The target is a DinB superfamily protein from Actinomycetota.

Target sequence: MTAQLSVMTADTLLLSLAAQQRRIVGILDGLSDDALRRPVLPSGWSCVGMVSHLTVGTRFWFVEVMTGVRTGPAVEDDFHVPASVPAASILDTYRQEGTEAIAAVRELPLDSPPAWWPEGMFGDWRMDNFLEVLQHVLVETACHAGHLDAARELIDGRTWDWEHGRLADPR

Starting minibinder sequence: MSAEEFKGLLRFLLYIAGGSLTPEERARLREYVRRLEEGEPVTEEAIEFVIRIVERLMPILGDYLIDAIERHFPEFAEEFVRSRR

Here is the predicted structure of the unmutated complex.
């Protein structure tokens, strides 16, 4: 009973994360490249920049830290999306990598230690297990999904339909 | 203050709270990391800038941020406590 509850709790957290990832892509559906790049909140981030940031975070925390697979050089400015890169491709990459990352970690016990840790990068601060990593990724993803909700509403008034898990019909 | 400790703190903020930083704050923190990697010393200006960031993030990240700073960045924690007097 207790061991199965622990495994079920991990599954529920990953289902919640997947729902937030779908929300992030869905709330931005139909926006032009220019709209995805233009900041609409005083904090100055663009929608596509935020998705790029979340993609880099998913690679680092789930893929590199939890599975040990190194994904390339450190990204210096994870909010920066060069003008030559279509914003839609950033959204596609986020969706695809998010699905793959969840699949890569779904069988890990919550008390699993990092497979790899960037020793010394943060002084002696570290995360000790998958629960800490998953909690951080889920909280950050849900928080930024809310930021993207607000940005979408400022752009064209559209909102997320929580009941049906999709972009609400225009008013 | 130790350059290695301060670099660790700057990276911690960038990785844990990066989405809560402004573009100017992120750029400034990255610039401080670069200067420290090149052997430049920790400056009072940089410490004061990071103090302002931590003060702004306290209501957002709360006890998590403060606990991490006290446990893992003690020289900065001393500067932070001093600045609040």

All structures and effects on binding described here are computational predictions, not measurements.

## Mutant 1

The starting binder is the first working design. Does it bind the target better with Y15G + G19V?

Result: No, binding is predicted to be far worse. In binder helix 1, Y15 rests against target F60, M121 and F122, while G19 grazes target H53, F79 and H144. The mutant cannot be placed reliably. Removing a ring from a hydrophobic patch and adding bulk at a close approach could each be responsible.

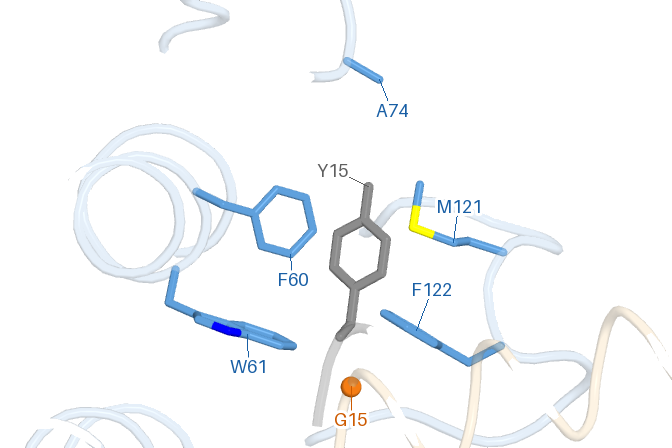
Y15G near target F60, M121 and F122, with the old side chain in gray, the new in orange and target residues in blue. Only one of the repeated predictions is pictured each time, with dashes for its possible hydrogen bonds; the text goes by what most predictions agree on, which may be fewer bonds.

## Mutant 2

True or false: Y15I + F73M would outperform the working design in binding the target.

Result: False, it is predicted to underperform badly. The binder gives up the Y15 ring and that of F73, a loop residue lying against target F122, and no dependable binding mode emerges. Both new side chains are hydrophobic, so aromatic shape may matter beyond greasiness.

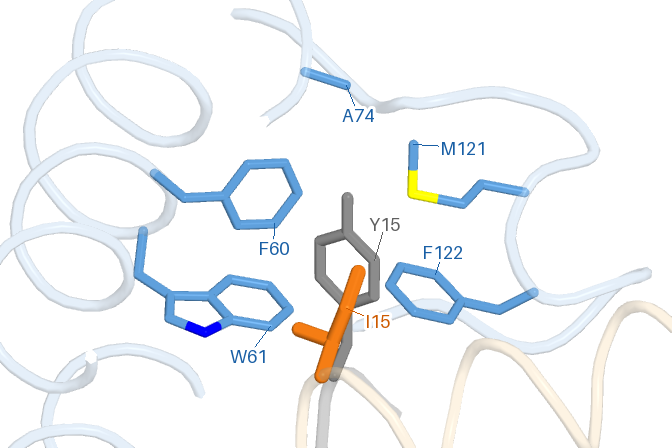
Y15I near target F60, M121 and F122.

## Mutant 3

Up, down or flat: how does G8A + Y64R affect binding?

Result: Up, by prediction, and this becomes the working design. In binder helix 1, G8 only brushes target M121, F122 and G123, whereas A8 settles against F122. Alanine adds a little hydrophobic surface and generally stabilizes helices, which may explain the gain. In helix 4, Y64 skims target W125 and M127, and R64 makes no lasting contact, though it could still contribute. The gain comes despite binder R11 losing its hydrogen bond to the target M121 backbone and binder F73 loosening from target F122.

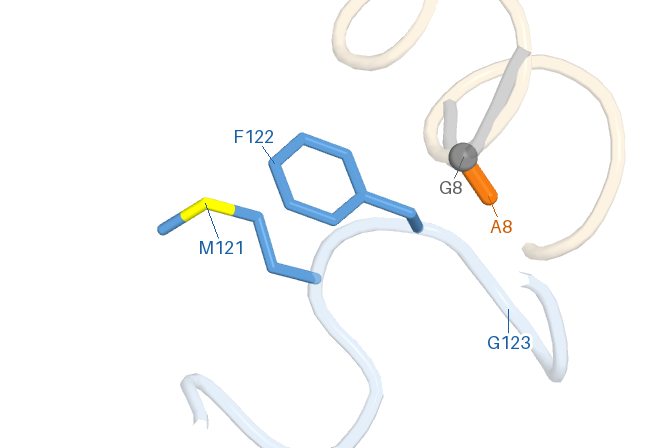
G8A beside target M121, F122 and G123.

## Mutant 4

Does the binder bind the target better with I16M + G18I?

Result: No, the prediction is far worse. I16 in binder helix 1 nestles against target W61, W125 and H136, and G18 lies just within reach of target H53 and F79. The mutant's position on the target is uncertain. Flexible methionine may fit the tryptophans less snugly, or isoleucine may crowd the space glycine leaves open.

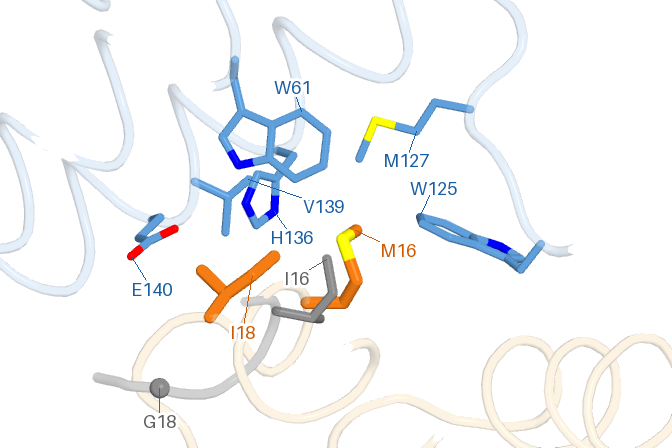
I16M + G18I, with target W61, W125 and H136 among the residues drawn.

## Mutant 5

True or false: F12H + G19A would bind the target better than the working design.

Result: False, it is expected to fall far short. In binder helix 1, H12 keeps the contact F12 makes with target W125, and A19 presses on target H144, which glycine only grazes. No lost contact explains the drop. Polar histidine may be a poorer partner for tryptophan, or even a methyl group may be too much at position 19.

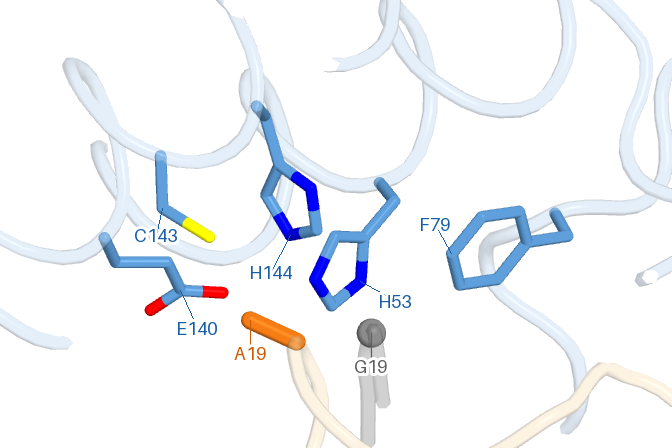
G19A near target H53, F79 and H144.

## Mutant 6

Is binding up, down or flat with R26M + F73L?

Result: Sharply down, as computed. R26 in binder helix 2 lies against target F79, while binder F73 now only skims target F122 and W125. The mutant finds no reliable placement. Methionine keeps much of arginine's length but lacks its charge, which can favor an aromatic ring and suits the nearby acidic target loop. The loss of the F73 ring may also count.

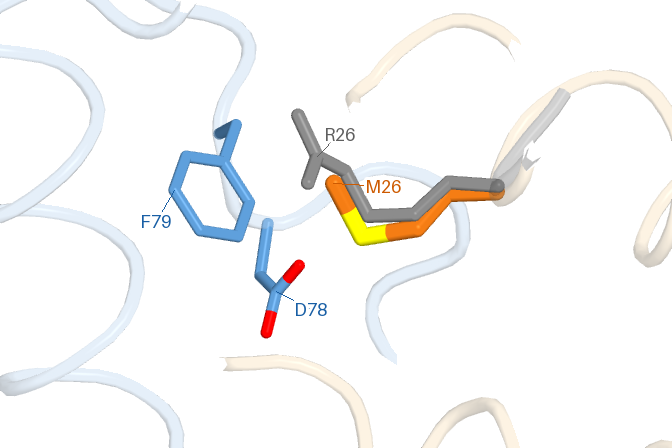
R26M near target D78 and F79, with the mutant laid onto the earlier design's pose.

## Mutant 7

Does F12W + R26V make the binder bind better?

Result: No, modelled binding is much worse. Binder W12 reaches target F122 as well as W125, but V26 loses hold of target F79, presumably because it is too short. Binder R30 also switches its salt bridge from target D77 to D78. The broader contact at position 12 either fails to offset these changes or is itself a poor fit.

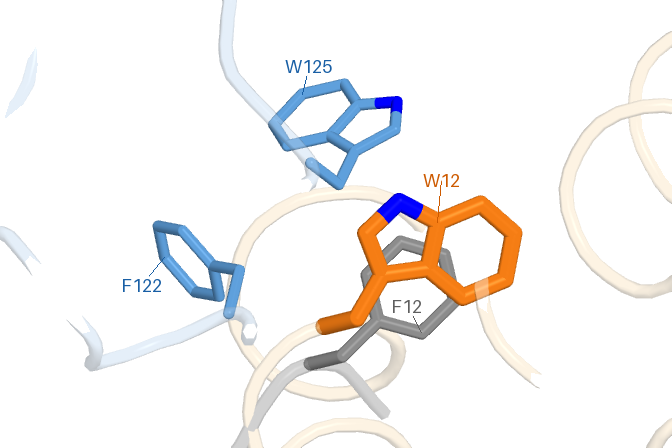
F12W beside target F122 and W125.

## Mutant 8

True or false: R26V + H72L would beat the working design at binding.

Result: False, it is predicted to do far worse. H72 in binder helix 4 hydrogen-bonds to target D124 and leans on D124 and W125. Leucine's side chain cannot make that bond, and valine again removes the long arginine that meets target F79. With both replacements present, no trustworthy arrangement of the complex emerges.

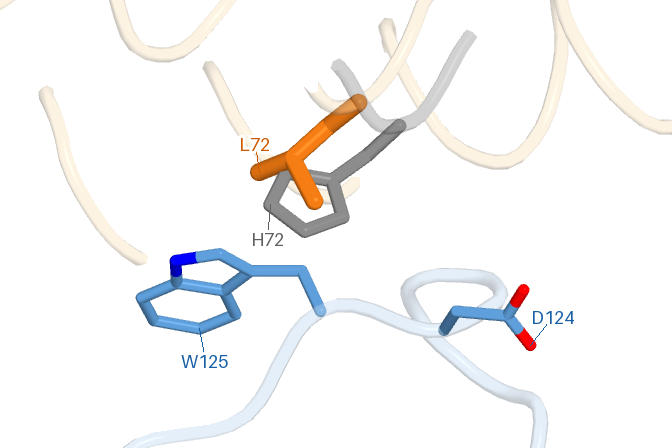
H72L beside target D124 and W125.

## Mutant 9

Up, down or flat: what does P23N + H72W do to binding?

Result: Flat, with the two predicted to bind about equally, so neither replacement is kept. In binder helix 2, N23 retains proline's contact with target G44 and adds hydrogen bonds to the backbones of target S43 and G44. Unlike proline, asparagine has backbone and side-chain NH groups to donate. Binder T22 also meets target S43. W72 still touches target D124 and W125 but loses the hydrogen bond, so gains and losses may cancel.

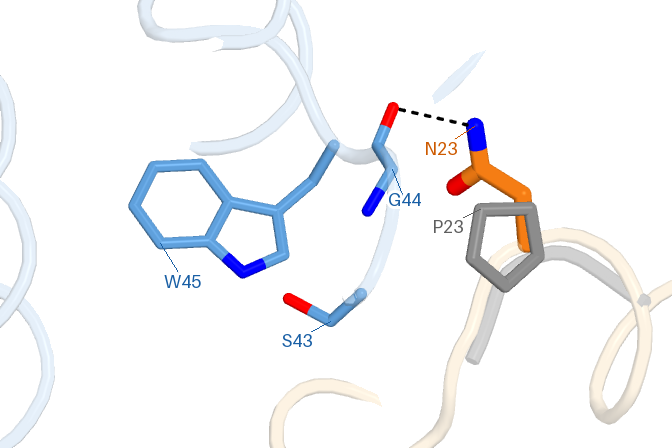
P23N beside target S43, G44 and W45.

## Mutant 10

Does the binder hold the target better with F12V + H72K?

Result: No, it is predicted to bind worse. Binder V12 touches target F122 and W125, though valine offers less surface than a ring. K72 stays against target D124 and W125 without histidine's hydrogen bond, despite a charge that complements aspartate. These changes appear to outweigh binder R11 regaining its bond to the target M121 backbone and binder F73 settling on target W125.

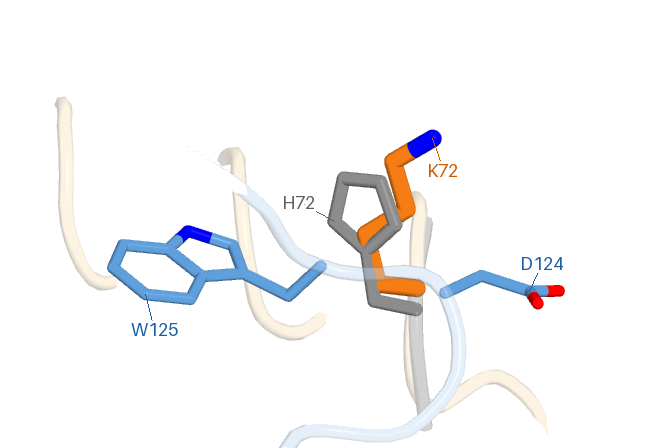
H72K beside target D124 and W125.

## Mutant 11

True or false: Y15F + F73V would outperform the working design.

Result: False, its computed binding is far poorer, and its placement is unreliable. Binder position 15 keeps a ring for target F60, M121 and F122 and loses only a hydroxyl, which has no evident hydrogen bond to the target. The old contacts therefore explain little. The hydroxyl may have an unseen role, or F73 may support the binder's own fold in a way valine cannot.

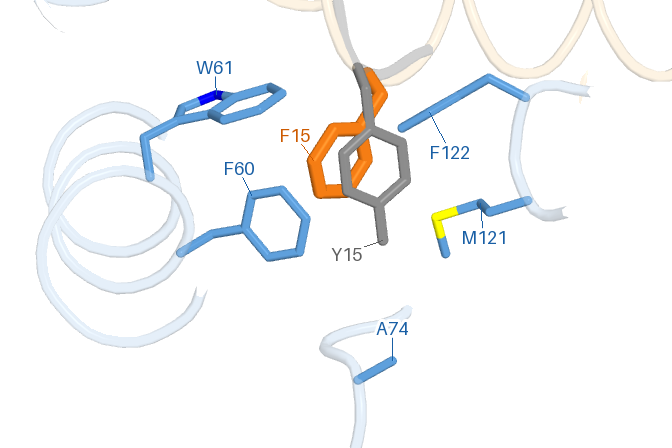
Y15F near target F60, M121 and F122.

## Mutant 12

Does binding go up, go down or stay flat with F12W + F73L?

Result: Down, by a wide predicted margin. Binder W12 again spans target F122 and W125, while L73 loses the light touch F73 has on those residues. So small a loss hardly explains the outcome. Tryptophan may be too bulky, or the F73 ring may matter structurally. Both replacements also occur in other poor mutants, but neither appears alone.

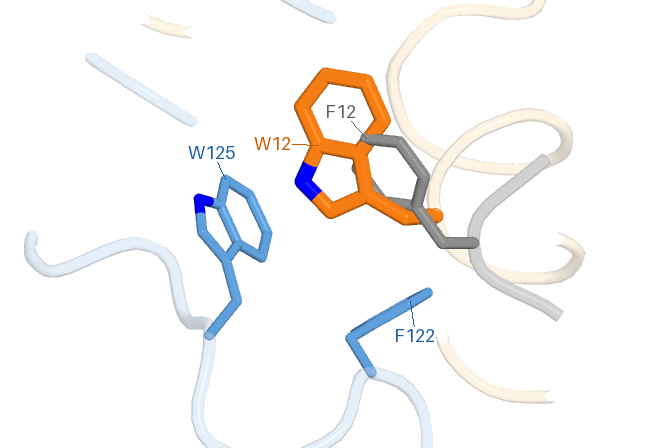
F12W near target F122 and W125.

## Mutant 13

Does the binder bind the target better with R11N + S20N?

Result: Yes, it is predicted to bind better, and it becomes the working design, retaining A8 and R64. In binder helix 1, N11 keeps arginine's contacts with target M121 and F122 and restores the hydrogen bond to the M121 backbone. A short amide may make that bond with less loss of freedom than a long arginine. N20 brushes target H144 and H147, where S20 has no steady contact, so either replacement may contribute.

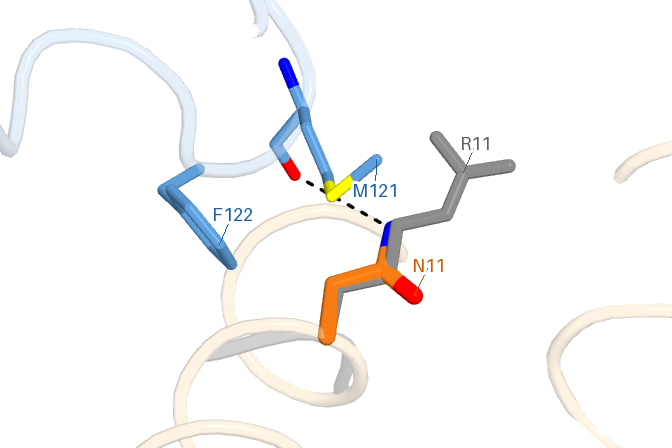
R11N beside target M121 and F122.

## Mutant 14

True or false: R26Y + H72R would improve on the working design's binding.

Result: False, the prediction puts it far behind. Binder Y26 touches target D78 and F79 and hydrogen-bonds to D78, and binder P23 gains contact with target W45. However, binder R30 loses its contact and salt bridge with target D77. R72 keeps target W125 but loses both the contact and the hydrogen bond with D124. Those lost links to the aspartates plausibly outweigh the additions.

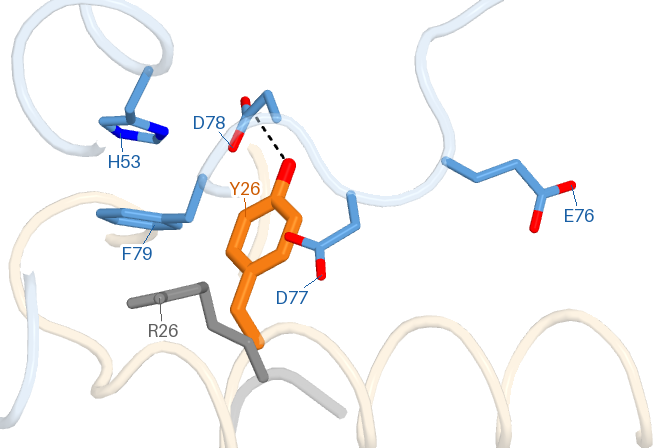
R26Y near target E76, D77, D78 and F79.

## Mutant 15

Up, down or flat: how does I47V + A68P change binding?

Result: Flat, as modelled, so the working design stands. Position 47 in binder helix 3 makes no steady target contact with either side chain. In helix 4, P68 sits more firmly against target W125 than A68 does. Proline pairs well with aromatic rings but can strain a helix, which might offset the closer fit.

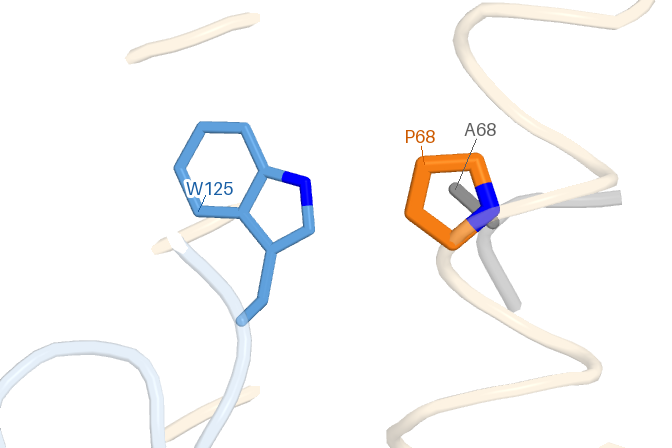
A68P beside target W125.

## Mutant 16

Does E79A + R84Q give better binding?

Result: No, predicted binding is about the same, and the replacements are not kept. Both positions lie in binder helix 5 and have no sustained contact with the target before or after. Removing these charges apparently matters little to the interface.

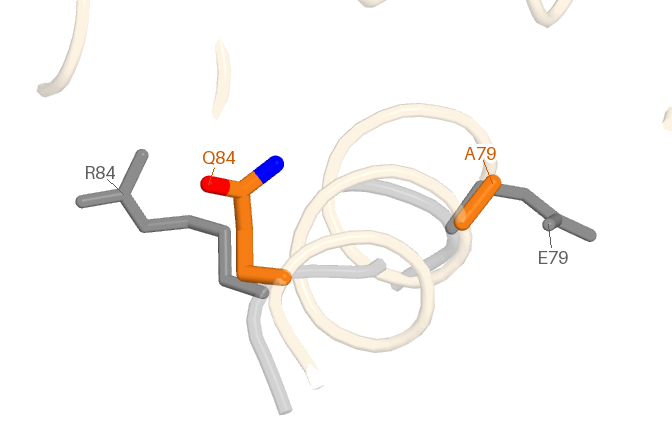
E79A + R84Q, with no target residue close enough to be drawn.

## Mutant 17

True or false: G19L + R26V would outperform the working design in binding the target.

Result: False, it is expected to underperform severely. Binder G19 lightly touches target W45, M50, H53, F79 and H144, whereas L19 lies against target V139, E140, C143 and H144. Binder Y15 gains a backbone hydrogen bond to target H136, and binder P23 moves from target G44 to S43. Meanwhile, binder V26 loses target F79, and binder R30 sits less closely against target D77. The pattern suggests a shifted binder, perhaps pushed by leucine's bulk or released by the loss of arginine.

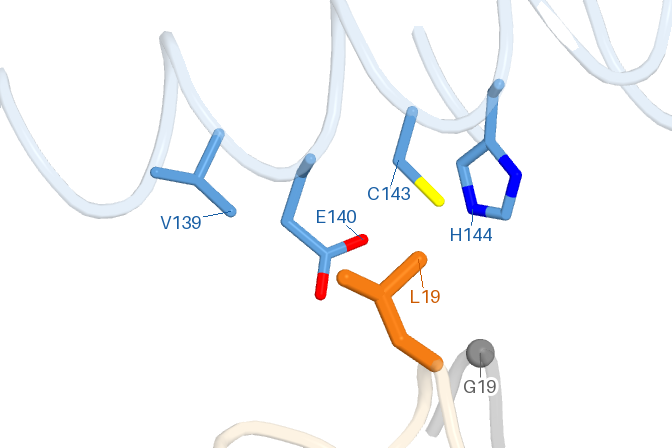
G19L near target V139, E140, C143 and H144, with the old binder laid onto the new pose.

## The final design

The best design overall is mutant 13, carrying G8A + R11N + S20N + Y64R. It is predicted to bind better than the starting design, with a confidently modelled interface.

Final sequence: MSAEEFKALLNFLLYIAGGNLTPEERARLREYVRRLEEGEPVTEEAIEFVIRIVERLMPILGDRLIDAIERHFPEFAEEFVRSRR

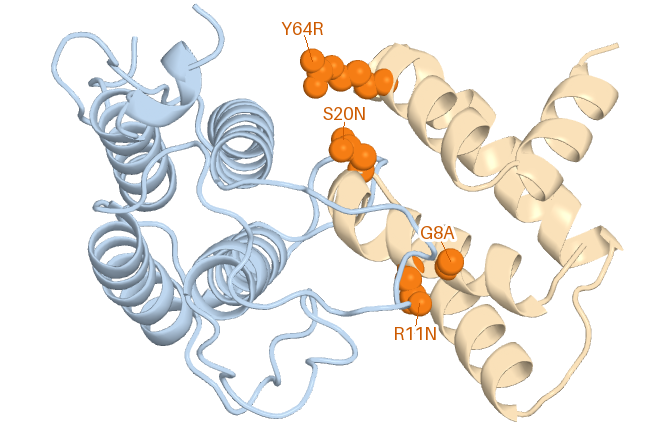
The final complex, with the target in pale blue, the binder in pale orange and side chains that differ from the start as orange spheres.

## What this target wants

Because replacements come in pairs, preferences at single positions remain inferences. The predictions favor a binder whose helix 1 covers the target's hydrophobic patch: a small alanine at 8 against target F122, phenylalanine at 12 against W125, tyrosine at 15 against F60, M121 and F122, and isoleucine at 16 against W61 and W125. A compact hydrogen-bond donor, N11, suits the target M121 backbone. Binder N20 and R64 accompany the predicted gains without firm target contacts.

Around that core, the predictions favor binder R26 against target F79, R30 forming a salt bridge with target D77, and H72 hydrogen-bonding to target D124 while touching W125. Binder P23 meets target G44, although P23N + H72W does about as well. The replacements tried at binder positions 47, 68, 79 and 84 make little net difference.

The predictions disfavor adding side chains at binder G18 or G19, and replacing F12, Y15, I16, R26 or F73, even though F73 has little direct contact. Every mutant altering one of these fares worse, including several that gain new contacts.